# Editing a minibinder against a Streptomyces universal stress protein

A phenylalanine on a loop was the landmark of this site on the target, a nucleotide-binding universal stress UspA family protein from Streptomyces sp. 840.1. Nearby lay a helix bearing hydrophobic and acidic side chains, and several arginines. The binder was a helical protein of 93 residues.

Target sequence: MMHIPPAHRPKGDGPRTIVTGVDGSPTSLRAAAYAAGLARRQGARMVAVHVIRPPFGANMAPMADIELRGTLKEIAEQVRDDVHDGAEHVGMQVEFVTADGDPYAQLVRVTNQLGADALVVGASTRVGHRIVGSLAVRLVRSGLWPVTVVP

Starting binder: SNEGLSPSQREEKAYADDDNLNQVQIPVEFLIRKFEKKVADGEDKAESLAWLLSKVLAVVIVAALNVDPDHFKEILELITTLLSQAMERQAAQ

Co-folded model of the target and the binder:
């Protein structure tokens, strides 16, 4: 008898939906690539979430605010393209979602709405340092989902 | 500065400050990458640099109006570091 491993295990065996936060940093894109590999092996749905956050209460300087918001919009478009290109390269379908507001609050909201089983986020990096940033720490401390933090 | 913060308020501020640094680094690195591509594509270096600095100035202005002076200095140090590293890469070409 040929022992055929269950090459196509039912999609209910592992995480069904994996959410990854992508902010355009190299670290977040590495986290997305890791999440894509995990999702592919498990037959899971992968959703990449980019949160557009107006920084600093930016209503104080209207012209500078307009300029910065334009840059943030360009970043969101580039992140979408990078996620799409990476998904095509590995033969994986990845859904892309944008949200506006606080990254922690919006990731929690979207993850709840999707009924997701797991989160993957990058460790925040400052110039010259690897530091686990505030978003990753808050998500882990929330205890709401298994969180993978990718260096 | 004398903010009189409780331990929990200090923790909250540290998270907010870290988040602000990320909110600066991401757009500045993006703008630098666009500058490097403009130069690689043959656009005039002085004009490309002027473009970069005008875009980064928007980040600086918004930060200056919205964060405390000690944190603003931290933001400026980050921006200076990112720009200095970019100029070193250009000089090595």
């Amino acid at each position: 008898m040929m022992h055929i491993p269950p090459a196509h295990r039912p999609k209910g065996d592992g995480p069904r939906t994996i959410v990854t936060g992508v902010d355009g940093s190299p670290t977040s894109l590495r986290a997305a690539a890791y999440a894509a590999g995990l999702a592919r092996r498990q037959g899971a749905r992968m959703v990449a979430v980019h949160v557009i956050r107006p920084p600093f209460g930016a209503n104080m300087a209207p012209m500078a605010d307009i300029e910065l918001r334009g840059t943030l919009k360009e970043i969101a478009e580039q992140v979408r393209d990078d996620v799409h290109d990476g998904a095509e390269h590995v033969g994986m379908q990845v859904e892309f979602v944008t949200a506006d507001g606080d990254p922690y609050a919006q990731l929690v909201r979207v993850t709840n709405q999707l009924g997701a089983d797991a989160l993957v986020v990058g460790a925040s990096t400052r110039v010259g340092h690897r530091i686990v940033g505030s978003l990753a720490v808050r998500l882990v401390r929330s205890g709401l989902w298994p969180v993978t933090v990718v260096p | 500065s004398n903010e009189g913060l409780s331990p929990s308020q200090r923790e909250e501020k540290a998270y907010a400050d870290d988040d602000n640094l990320n909110q600066v680094q991401i757009p500045v690195e993006f703008l630098i990458r666009k500058f490097e591509k403009k130069v690689a594509d043959g656009e005039d270096k002085a004009e490309s640099l002027a473009w970069l600095l005008s875009k980064v100035l928007a980040v600086v202005i918004v930060a200056a109006l919205n964060v405390d002076p000690d944190h603003f200095k931290e933001i400026l140090e980050l921006i200076t570091t990112l720009l200095s590293q970019a100029m070193e890469r250009q000089a090595a070409q």

Every structure and binding effect described here was predicted by computer, not measured. Each step edited the binder and was compared with the template, the best design up to that point.

## The target's loops

Step 1, p.Leu65Phe, enlarged a side chain in the binder's second helix that rested on target Met60. Computed binding stayed about level. The ring kept that contact and reached target Ala61, but extra surface here apparently counted for little.

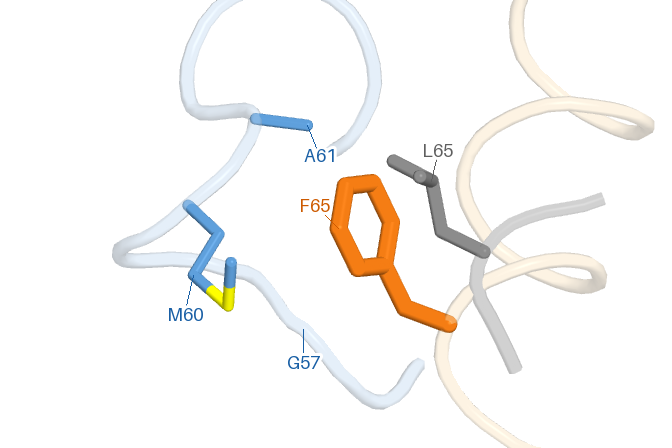
The p.Leu65Phe edit near target Met60 and Ala61, with the old side chain gray, the new one orange and target residues blue. Throughout, dashed lines are the polar contacts of just the one model drawn; some don't hold up in repeat predictions, and the text doesn't count them.

Step 2, p.Gln25Pro/p.Glu29Phe, altered the first helix, where Gln25 lay against target Arg126 and Glu29 grazed target Pro26. The variant was predicted to bind far worse. Neither new residue held a steady contact, and binder Val24 and Ala63 left target Phe56. Proline, lacking a backbone amide hydrogen, may have disturbed the helix, though it was not tested alone.

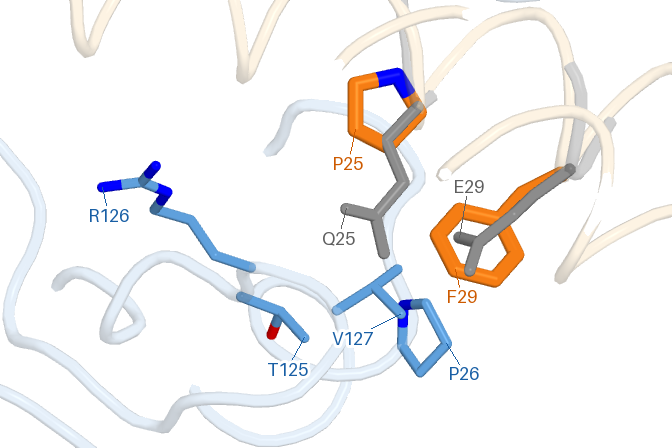
The p.Gln25Pro/p.Glu29Phe edits with target Pro26, Arg126 and Val127.

In step 3, p.Asp18Thr/p.Lys55Arg, both original residues made salt bridges: Asp18 with target Arg126, and Lys55 with target Glu67. Asp18 also hydrogen-bonded to the backbone of target Ser134. Predicted binding hardly moved. Arg55 preserved its bridge, while Thr18 made no lasting contact, suggesting that the aspartate was dispensable, at least alongside Arg55.

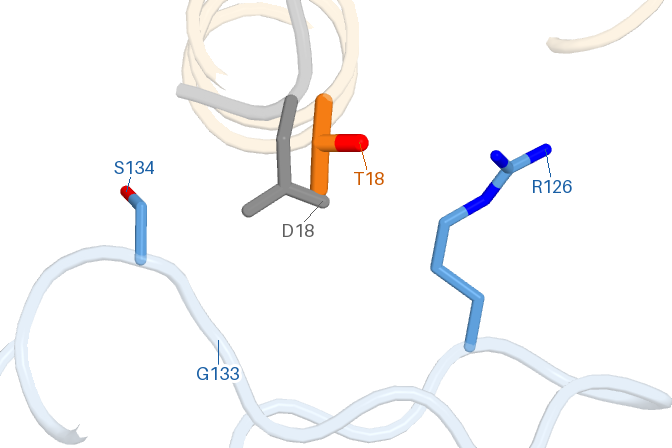
The p.Asp18Thr edit with target Arg126, Gly133 and Ser134.

Step 4, p.Glu29Leu/p.Leu82Asn, replaced the glutamate skimming target Pro26 and a third-helix leucine lying on target Val127. The design was expected to bind about as well as the template. Neither replacement engaged the target steadily, so both positions seemed peripheral.

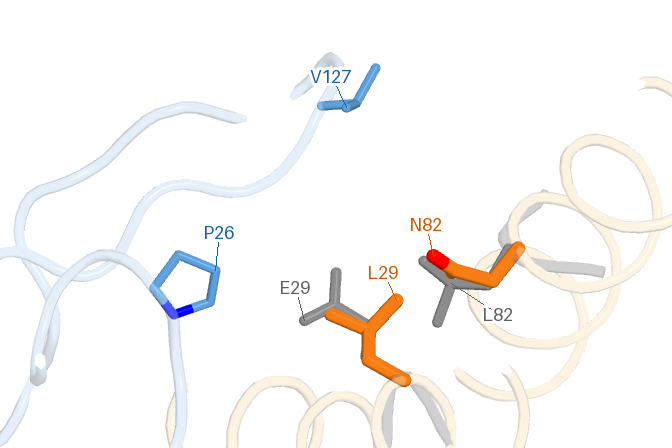
The p.Glu29Leu/p.Leu82Asn edits with target Pro26 and Val127.

## Along the target helix and the loop before it

Step 5, p.Lys34Tyr, removed a first-helix lysine that formed a salt bridge with target Glu74. Computed binding went down. The tyrosine only brushed target Gln78, and binder Phe30 traded target Thr71 and Glu74 for Gly24 and Val79. A neutral ring probably could not replace the charge pairing.

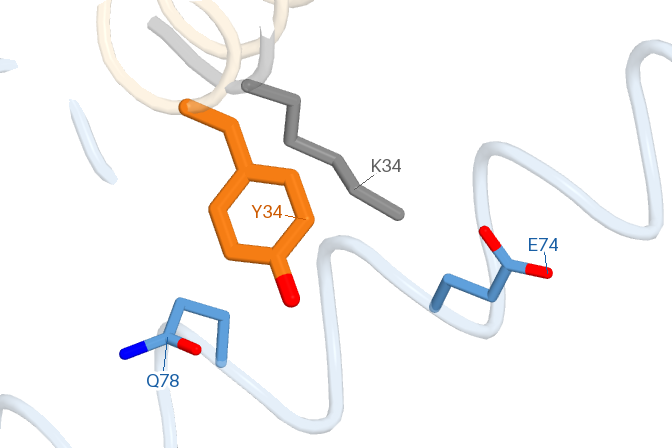
The p.Lys34Tyr edit with target Glu74 and Gln78.

Step 6, p.Leu65Ala, trimmed the leucine on target Met60. This left predicted binding essentially unchanged. Alanine still reached the methionine, and size appeared to matter little here.

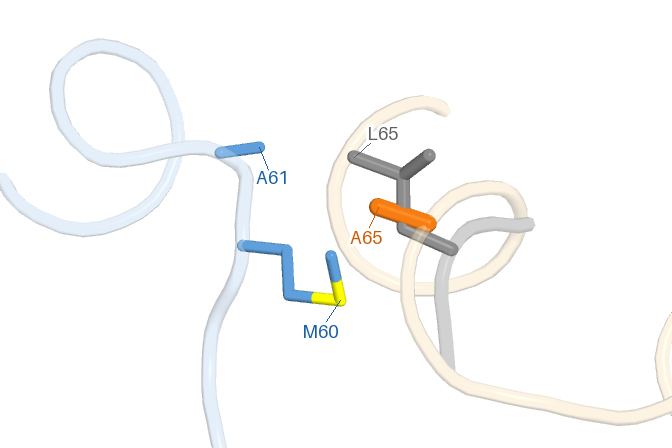
The p.Leu65Ala edit with target Met60 and Ala61.

Step 7 was p.Asn22Gly/p.Pro27Asp. Asn22 had been in faint contact with target Ser124 and Thr125, and Pro27 sat against target Leu68. The pair was predicted to make no real difference. Gly22 stayed marginal and Asp27 met target Ile75, while binder Asp19 exchanged its salt bridge to target Arg53 for a hydrogen bond to target Ser134. Gains and losses may have balanced.

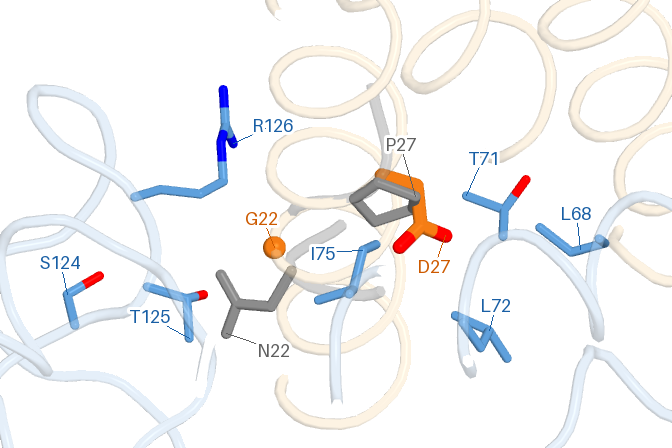
The p.Asn22Gly/p.Pro27Asp edits with target Leu68, Ile75, Thr125 and Arg126.

Step 8, p.Ala63Phe/p.Ala64Lys, changed adjacent alanines in the second helix. The first touched target Phe56, and the second had no stable partner. Together the edits were predicted to boost binding, and the variant became the template. Phe63 lay against target Phe56 as binder Asn20 and Val24 withdrew from it, and Lys64 stayed clear of the target. Elsewhere, binder Tyr15 gained contact with target Arg138, and binder Asp18 with target Ser134. Packing between the rings was a plausible benefit, but neither edit could be credited individually.

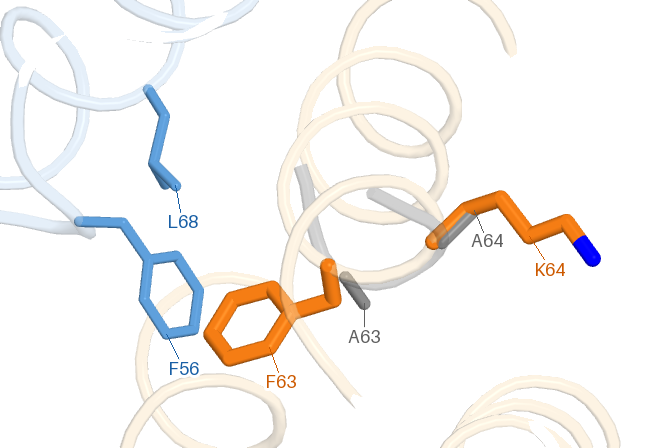
The p.Ala63Phe/p.Ala64Lys edits with target Phe56 and Leu68.

Step 9, p.Asn22Met/p.Lys55Phe, replaced the asparagine now just reaching target Arg126 and the lysine paired with target Glu67. The result was expected to be a much weaker binder. It could not be placed reliably on the target, so its contacts were unknown. Losing the positive charge, which arginine had preserved in step 3, was a possible cause, though Met22 might have contributed.

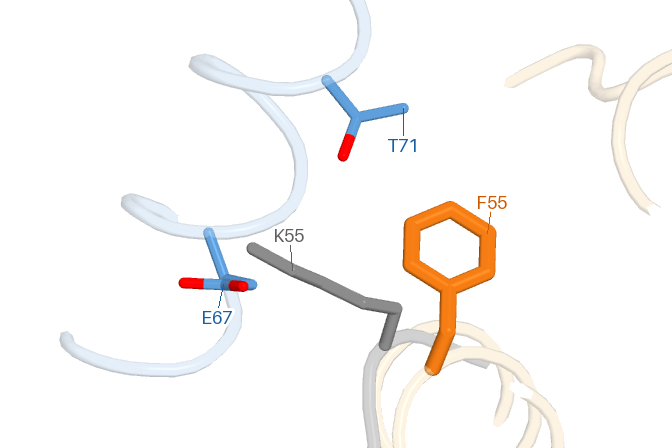
The p.Lys55Phe edit, with the variant overlaid on the template's pose, beside target Glu67 and Thr71.

Step 10, p.Asn22Asp/p.Phe30Ile, changed the same asparagine and a ring spread across target Thr71, Glu74, Ile75 and Gln78. Computed binding fell sharply. Asp22 remained at the margin, and Ile30 kept only target Ile75 and Gln78. The binder shifted, losing hydrogen bonds from its Tyr15 to target Arg141 and from its Asp18 to the target Ser134 backbone. Isoleucine probably covered the helix less well, although the added charge could have played a part.

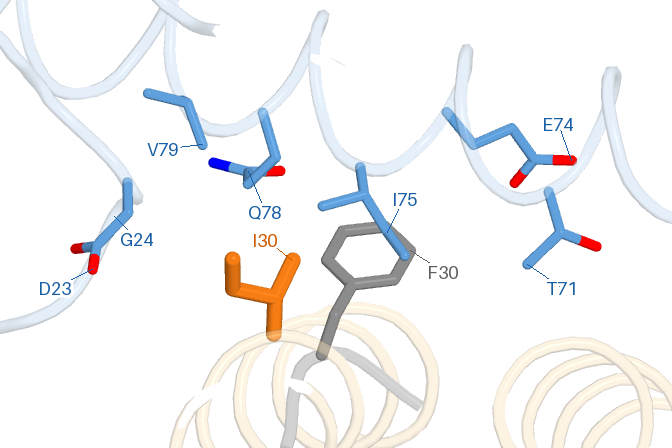
The p.Phe30Ile edit with target Thr71, Glu74, Ile75 and Gln78.

Step 11, p.Phe63Met, put a flexible chain in place of the ring on target Phe56. The variant was predicted to bind much like the template. Yet Met63 made no steady contact, and binder Val62 also left that target residue. Ring packing alone therefore seemed insufficient to explain step 8, whose gain the contacts left unresolved.

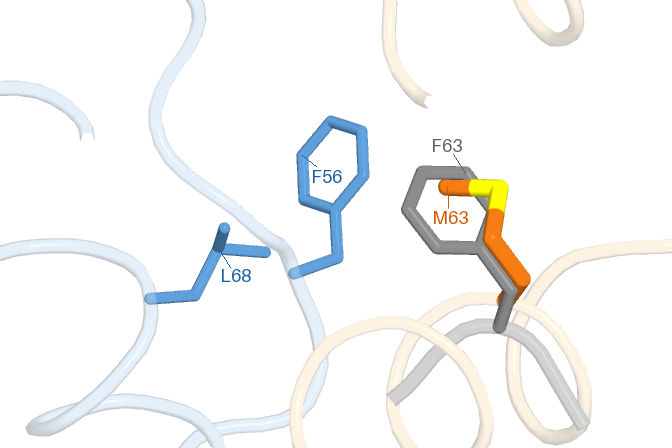
The p.Phe63Met edit with target Phe56 and Leu68.

## The arginine patch

Step 12, p.Tyr15Phe, removed the hydroxyl from a tyrosine that hydrogen-bonded to target Arg141 and lay on target Ser134, Val137 and Arg138. No appreciable change in binding was predicted. Phe15 retained the packing and made a backbone hydrogen bond to target Ser134, so the hydroxyl appeared optional.

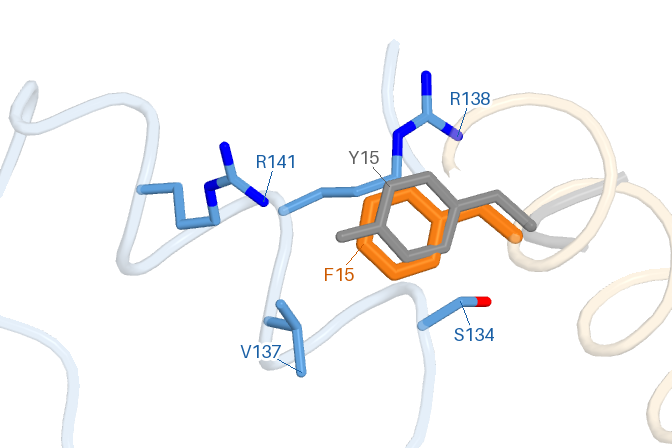
The p.Tyr15Phe edit with target Ser134, Val137, Arg138 and Arg141.

## The face of the target helix and the Met60 edge

Step 13, p.Leu31Phe/p.Lys34Ile, replaced a leucine on target Thr71 and the lysine bridging to target Glu74. These edits were predicted to diminish binding. Phe31 kept the threonine contact, Ile34 found no partner, and binder Phe30 lost target Gln78. The missing salt bridge was the likeliest cause, in line with step 5, though Phe31 was not tested separately.

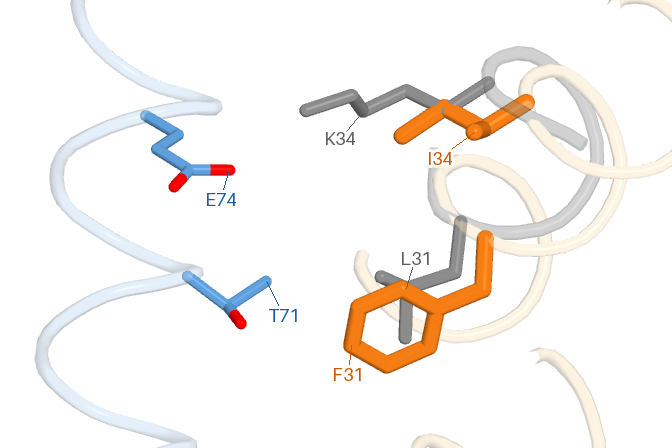
The p.Leu31Phe/p.Lys34Ile edits with target Thr71 and Glu74.

Step 14, p.Phe30Arg, substituted a charged chain for the ring covering target Thr71, Glu74, Ile75 and Gln78. The design was predicted to bind more weakly. Arginine kept the latter two contacts and added a salt bridge to target Asp82 and a hydrogen bond to the target Gly24 backbone. Binder Asp18, however, lost its hydrogen bonds to target Ser134. As in step 10, contact with target Thr71 and Glu74 disappeared, suggesting that a broad, flat side chain suited this surface better.

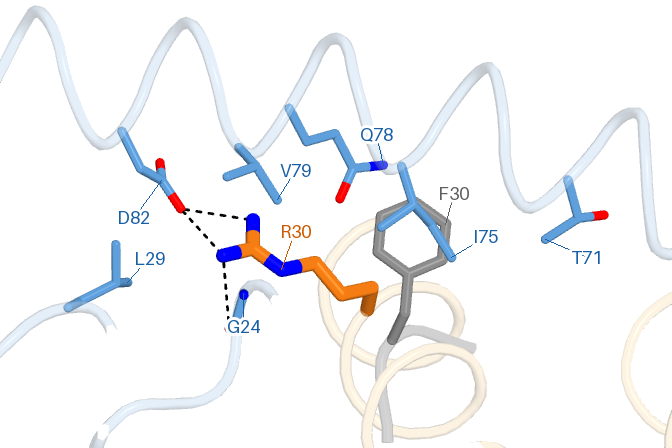
The p.Phe30Arg edit with target Gly24, Ile75, Gln78 and Asp82.

Step 15, p.Pro27Ile, replaced the first-helix proline resting on target Leu68. Computed binding went up, and this design became the template. Ile27 reached target Leu68, Leu72 and Ile75. Binder Asn20 and Gln23 gained hydrogen bonds to target Arg53, while binder Asp19 lost its salt bridge there. Fuller hydrophobic packing probably explained the gain better than removal of proline, since aspartate had brought no benefit in the paired edit of step 7.

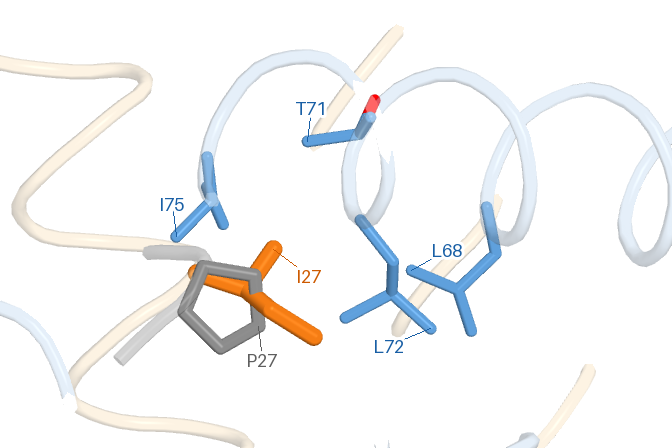
The p.Pro27Ile edit with target Leu68, Thr71, Leu72 and Ile75.

Step 16, p.Gln9Glu/p.Leu65Pro, changed a glutamine with no regular target contact and the leucine on target Met60. Predicted binding remained about the same. Neither new residue held on to the target, and binder Val67 left target Phe56, again suggesting that little depended on position 65.

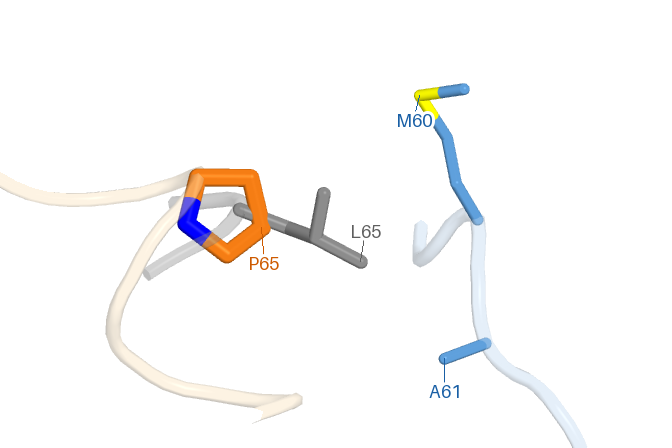
The p.Leu65Pro edit with target Met60 and Ala61.

## The whole interface

The best design came from step 15 and carried p.Pro27Ile/p.Ala63Phe/p.Ala64Lys. It was predicted to bind far better than the starting binder, with a confidently modelled interface.

Final binder: SNEGLSPSQREEKAYADDDNLNQVQIIVEFLIRKFEKKVADGEDKAESLAWLLSKVLAVVIVFKLNVDPDHFKEILELITTLLSQAMERQAAQ

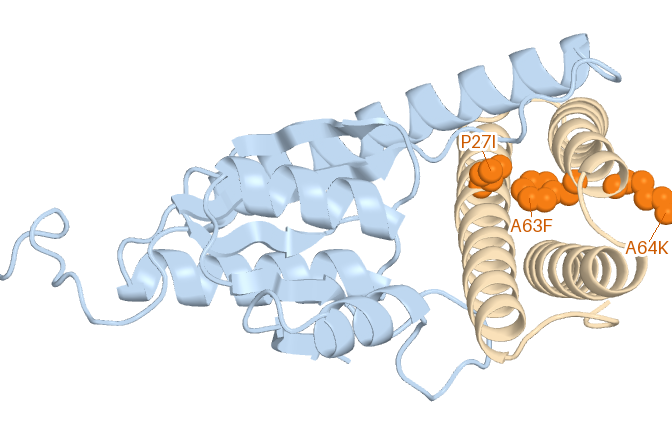
The final complex, with the target pale blue, the binder pale orange and side chains differing from the start as orange spheres.

The predictions favored close coverage of the target helix: a branched hydrophobic side chain at binder position 27 against target Leu68, Leu72 and Ile75, and phenylalanine at position 30 beside it. They favored positive charges flanking that patch, with lysine at 34 for target Glu74 and, less certainly, lysine or arginine at 55 for target Glu67. Near target Phe56, they favored binder Phe63 with Lys64, although methionine served about equally at 63. Either tyrosine or phenylalanine suited binder position 15, while 65 tolerated varied side chains.

The changes to avoid, by these predictions, were giving up the ring at binder position 30, neutralizing 34 and, on the evidence of paired edits only, placing proline at 25 or phenylalanine at 55.